# Exploring replacements in a minibinder for a DRBM domain-containing protein

The target is a DRBM domain-containing protein from Omphalotaceae.

Target sequence: MNEDYQESGRQSSVLSFEESCTGRSDQAVWTVVCKVDGEIKGTGTATTKAEAKNLASKQALEALGESTA

Starting binder sequence: MVLRVVRQVIAQARKEVPPGDQSRVERIARDLERLAKEDTPRAHRKIFANFIRLGALPPHDSPPFNRLLRRFLRATQ

Predicted complex (target, then binder):
């Protein structure tokens, strides 16, 4: 599937979570990148998309000087 | 000024976030209200951190939510 080649015209999100997946569906490894104003502030890698996003947001908060629990 | 836009972000999150995550929205909303009334540069940084926490909840990547975040940034720069 190559559905991701129409991207270049709609950037400028203040907050975005870019998701990617590698491996087979039963061994998928998800990577989520949290960007603030186009700058990478956090990255998470996990076996579920939801967990990877939580890790990415936690790292982004730490990069911005906020404590996480 | 910041309070108005912050309340709009809270309203957008309440509208978009699924029922299973609404308790998280309400906890964040309480902090956001307090911080918006404080209205210091430190409070503004904490507000944006809480916007990240909201943005990480489903459905995420919401254009209306992002437009409000941009308004907040313009108002605090």
């Amino acid at each position: 599937m190559n559905e991701d080649y129409q991207e270049s015209g709609r950037q400028s999100s203040v907050l975005s979570f870019e998701e990617s997946c590698t491996g087979r569906s039963d061994q998928a490894v998800w990577t989520v990148v949290c960007k603030v104003d186009g700058e990478i502030k956090g990255t998470g890698t996990a076996t579920t998309k939801a967990e990877a996003k939580n890790l990415a947001s936690k790292q982004a908060l730490e990069a911005l000087g906020e404590s996480t629990a | 000024m910041v309070l108005r836009v912050v309340r709009q972000v809270i309203a957008q999150a309440r509208k978009e976030v699924p029922p299973g995550d609404q308790s998280r929205v309400e906890r964040i909303a309480r902090d956001l209200e307090r911080l918006a009334k404080e209205d210091t540069p430190r409070a503004h940084r904490k507000i944006f951190a809480n916007f990240i926490r909201l943005g990480a909840l489903p459905p995420h990547d919401s254009p209306p939510f992002n437009r409000l975040l941009r308004r907040f940034l313009r108002a605090t720069q």

All structures and binding outcomes here are computed rather than measured.

## I to Y at position 52, R to N at position 70

What follows from these replacements in the binder's helices 3 and 4?

Prediction: Computed binding drops sharply, so the starting design stays. Originally, I52 rests against target L15 and L61, while R70 contacts target S12 and V14. The variant cannot be placed reliably, and neither replacement can be singled out.

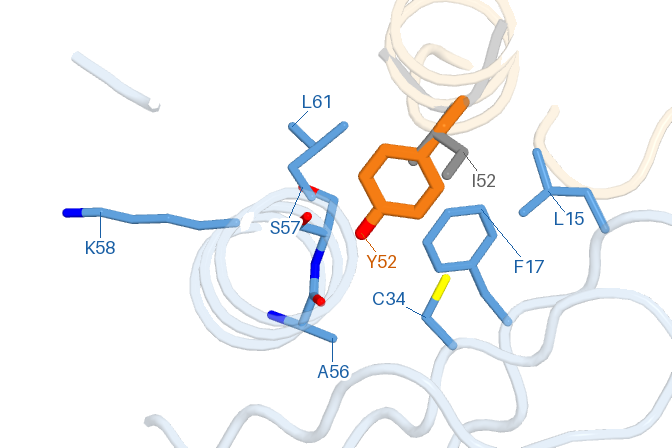
I to Y at position 52, overlaid on the earlier pose, with the old side chain gray, the new orange, and target residues including L15, F17 and L61 blue. In every panel, a dashed line is a polar contact in that particular model; some don't hold up in repeat predictions, and the text doesn't count them.

## R to K at position 53, R to S at position 70

How do shorter side chains fare at these two helical positions?

Prediction: Predicted affinity decreases. Binder K53 still meets target L61 but lacks arginine's hydrogen bond to the target S67 backbone. S70 keeps the bond to target S12 but leaves target V14. Binder N66 also trades its bonds to the target V14 and L15 backbone for contact with S13. Any of these losses may matter.

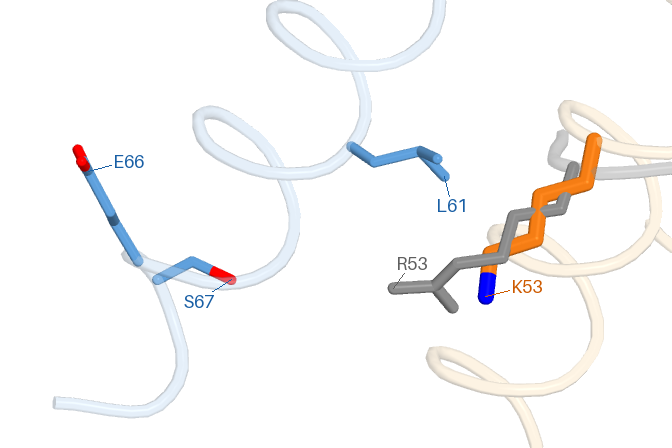
R to K at position 53, with target L61, E66 and S67.

## A to W at position 49, R to H at position 70

What if helices 3 and 4 each gain a ring?

Prediction: The variant comes out far behind. In the starting design, the small A49 sits against target E66 and R70 bonds to the target S12 backbone. Tryptophan might crowd the interface, but with paired replacements and no dependable pose, the cause stays open.

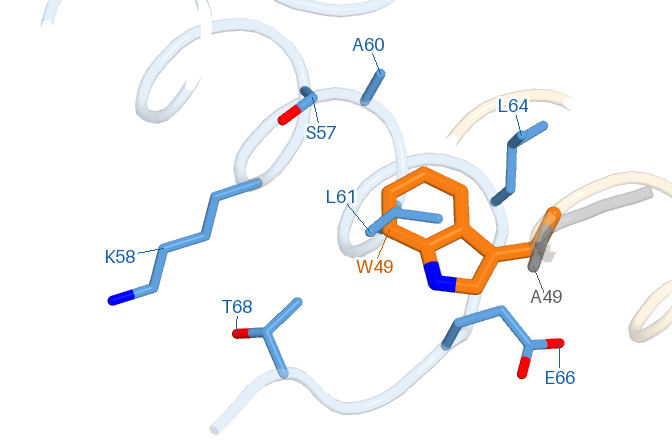
A to W at position 49, overlaid on the earlier pose, near target L61, L64 and E66.

## G to M at position 55

What does a flexible, nonpolar side chain do here in helix 3?

Prediction: This variant is predicted to bind more weakly. Glycine only grazes target L15 and F17, whereas methionine lies against both. However, binder N66 loses its backbone bonds to target V14 and L15, suggesting that the bulk shifts the fit.

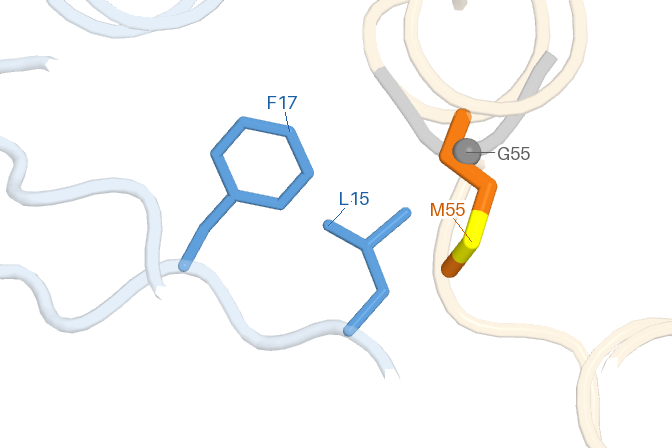
G to M at position 55, with target L15 and F17.

## G to L at position 55

How does branched leucine fare in the same place?

Prediction: Computed binding goes down, and glycine stays. Leucine contacts target L15 and F17, and its backbone bonds to target K53, but binder R70 loses its bond to target S12. Both larger residues seem to gain local contact at the expense of hydrogen bonds elsewhere.

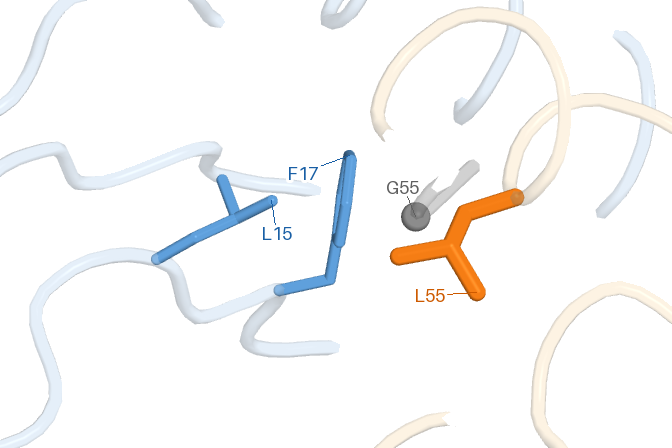
G to L at position 55, with target L15 and F17.

## H to Q at position 60

What happens when an amide replaces a ring in the binder's loop?

Prediction: Predicted affinity increases, making this the best design so far. Glutamine preserves histidine's packing and hydrogen bond with target K53 and also reaches target F17. Its flexibility may let it serve both partners.

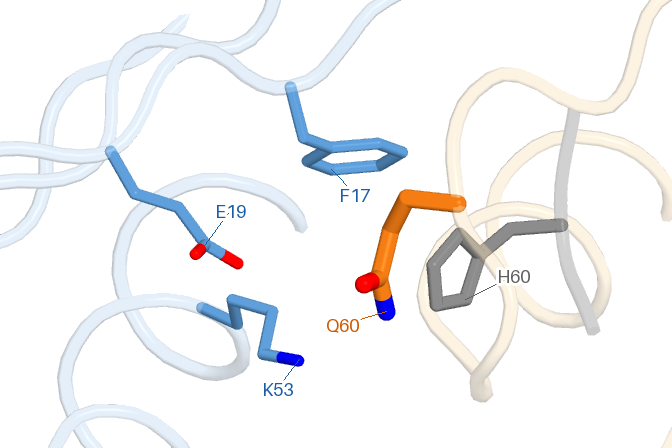
H to Q at position 60, with target F17, E19 and K53.

## R to K at position 45

Does the kind of positive side chain matter here in helix 3?

Prediction: Computed binding is about the same, and R45 stays. A faint contact with target E66 gives way to a faint one with target L64, suggesting a peripheral position.

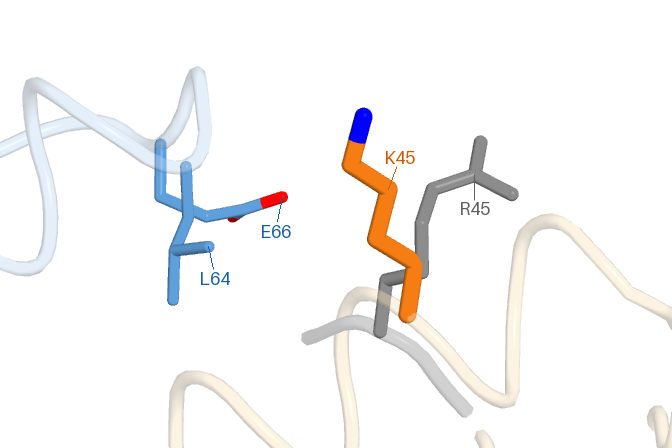
R to K at position 45, with target L64 and E66.

## S to G at position 23, P to E at position 59

What comes of changing helix 2 and the loop together?

Prediction: The variant comes out far ahead, and both replacements carry forward. Position 23 has no lasting target contact before or after. Unlike proline, E59 brushes target K49 and K53. Charge attraction or a freer loop could contribute, but neither replacement is tested alone.

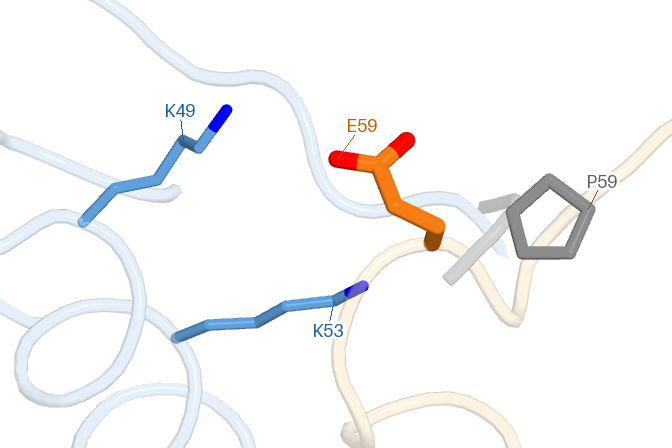
P to E at position 59, with target K49 and K53.

## R to Y at position 53

How does an aromatic ring compare with this helix 3 arginine?

Prediction: It is expected to reduce affinity greatly. Tyrosine lies against target S57 and L61, but the bond to the target S67 backbone disappears, as does a salt bridge from binder K46 to target E66. New contacts from binder A49 and A56 apparently cannot compensate.

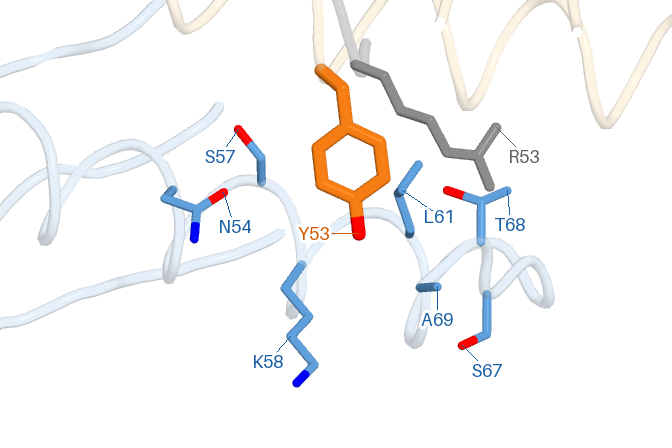
R to Y at position 53, near target S57, L61 and S67.

## F to Y at position 51

What difference does one hydroxyl make in helix 3?

Prediction: Predicted affinity falls steeply. Either ring only skims target L15, yet binder R53 loses its bond to target S67. The polar group may disturb the binder's own packing.

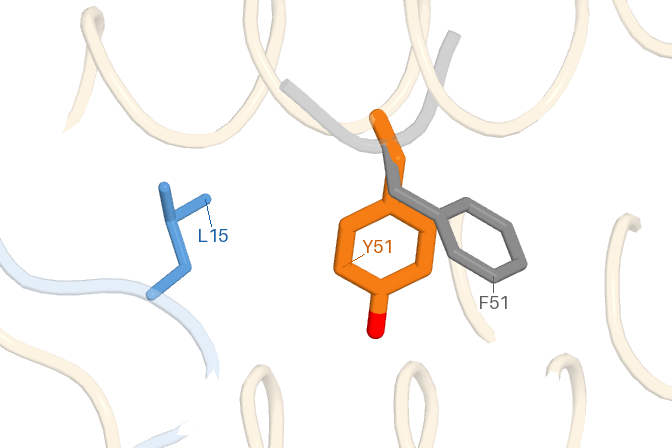
F to Y at position 51, with target L15.

## A to I at position 49

What if this helix 3 alanine becomes larger and branched?

Prediction: The variant is predicted to bind much more weakly. Position 49 switches from target E66 to L61, while binder K46 and R53 lose their links to target E66 and S67. Bulk may displace the target's tail, which would also fit the tryptophan variant.

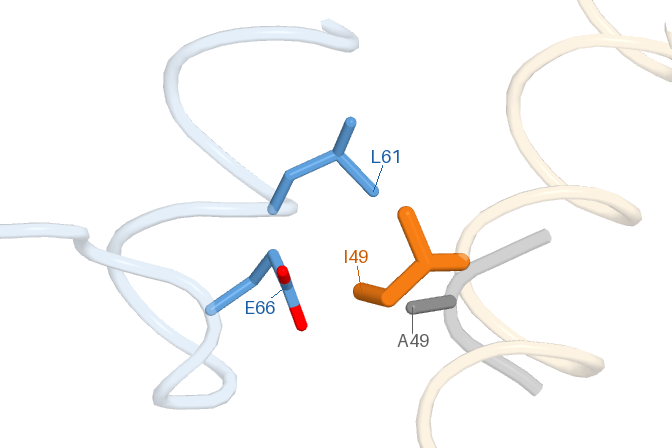
A to I at position 49, with target L61 and E66.

## P to M at position 58

How does the loop respond to losing this proline?

Prediction: Computed binding goes up, and M58 joins the best design so far. A marginal contact with target K53 becomes a hydrogen bond from the binder's backbone. Removing proline's ring may let the loop adjust toward that lysine.

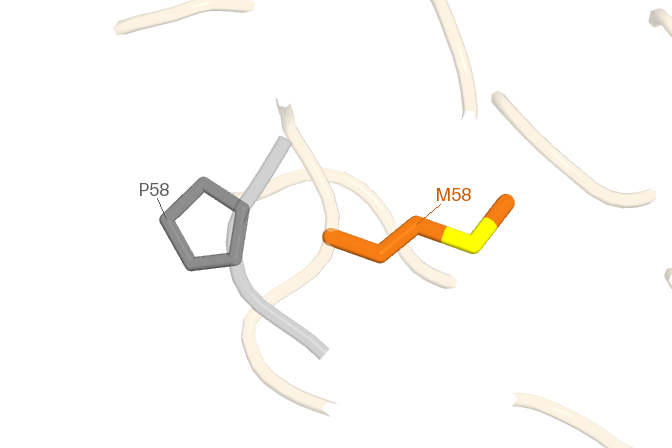
P to M at position 58, with the old binder overlaid on the new pose and no target residue near enough to draw.

## K to R at position 46

What does arginine's broader charged group do in helix 3?

Prediction: Predicted affinity holds level, so K46 remains. Both residues touch target E66 only lightly here, and both offer it a positive charge.

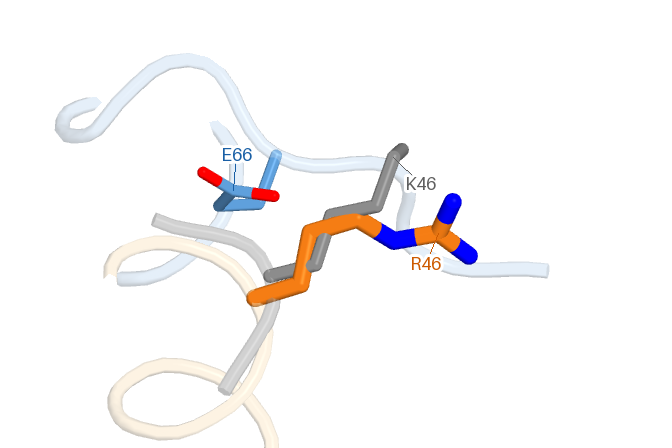
K to R at position 46, with target E66.

## E to L at position 59

Does this loop position's charge matter?

Prediction: The designs come out about even, and E59 stays. Both side chains graze target E19, K49 and K53. The earlier paired gain therefore probably owes little to charge, leaving proline's removal or G23 as candidates.

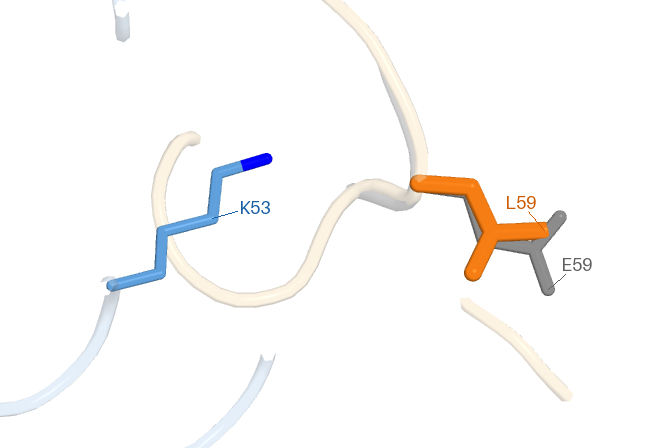
E to L at position 59, with target K53.

## F to L at position 65

What follows from a smaller nonpolar residue in helix 4?

Prediction: Computed binding hardly moves, and F65 is kept. Leucine loses a glancing contact with target L15 that seems to contribute little.

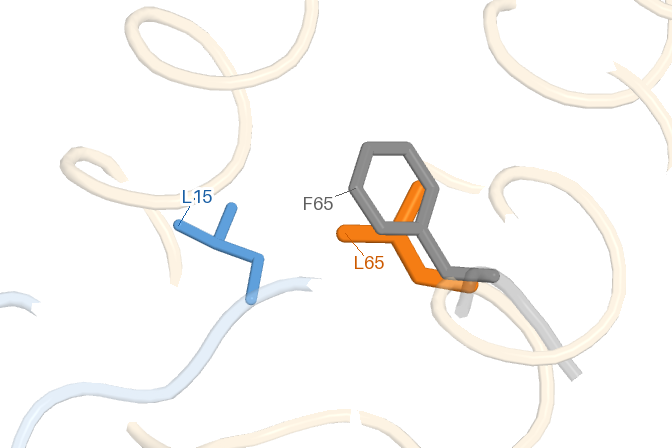
F to L at position 65, with target L15.

## R to K at position 70

How does lysine compare at this helix 4 position?

Prediction: Expected affinity is essentially unchanged, so R70 stays. Lysine also bonds to target S12 and rests against target V14, suggesting that either long, positive side chain serves.

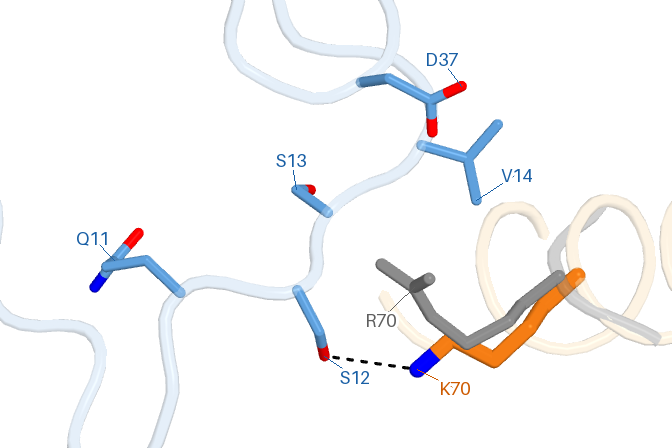
R to K at position 70, near target S12, V14 and D37.

## F to D at position 51, R to K at position 74

What happens with an acid in helix 3 and a lysine in helix 4?

Prediction: The variant falls far behind and is dropped. The contacts do not explain this: position 51 still skims target L15, and position 74 makes no lasting contact. Together with the tyrosine result, it hints that F51 supports the binder's fold, though the pairing leaves this uncertain.

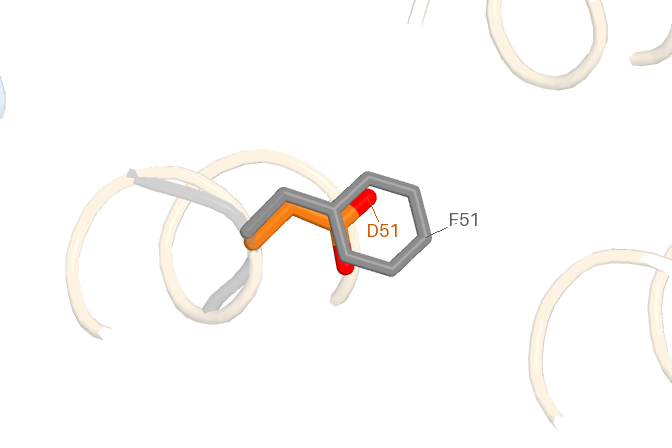
F to D at position 51, with no target residue near enough to draw.

## What the predictions favor

The best design overall is predicted to bind far more tightly than the start. It carries S to G at position 23, P to M at position 58, P to E at position 59 and H to Q at position 60.

Final sequence: MVLRVVRQVIAQARKEVPPGDQGRVERIARDLERLAKEDTPRAHRKIFANFIRLGALMEQDSPPFNRLLRRFLRATQ

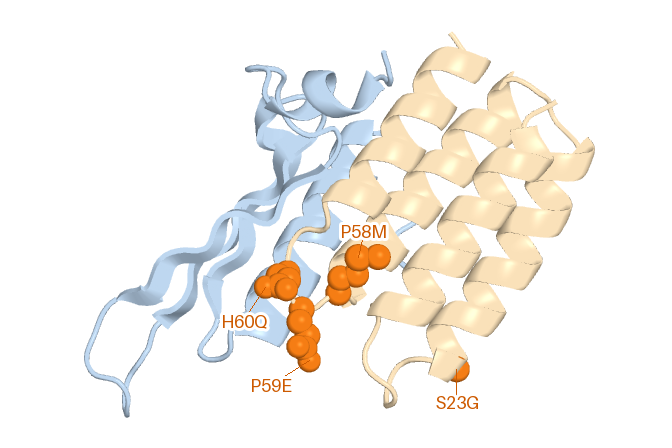
The final complex, with the target pale blue, the binder pale orange and the changed side chains as orange spheres.

The predictions favor a nonpolar face, with binder F48, I52, A56, L69 and L73 covering target V14, L15, F17, V36 and L61. Around it, hydrogen bonds hold the target's backbone: binder R53 reaches S67, N66 reaches V14 and L15, and R70 reaches S12. Lysine also serves at position 70.

In the binder's loop, they favor replacing proline at 58, and possibly at 59. Binder M58 bonds through its backbone to target K53, while D61 engages target S16 and F17. Glutamine is preferred to histidine at 60, although it is not among the final design's main contacts.

They disfavor added bulk at binder positions 49 and 55, polar groups at 51, and losing arginine at 53. On this target, extra packing tends to lower predicted affinity when it costs existing hydrogen bonds to the target's backbone.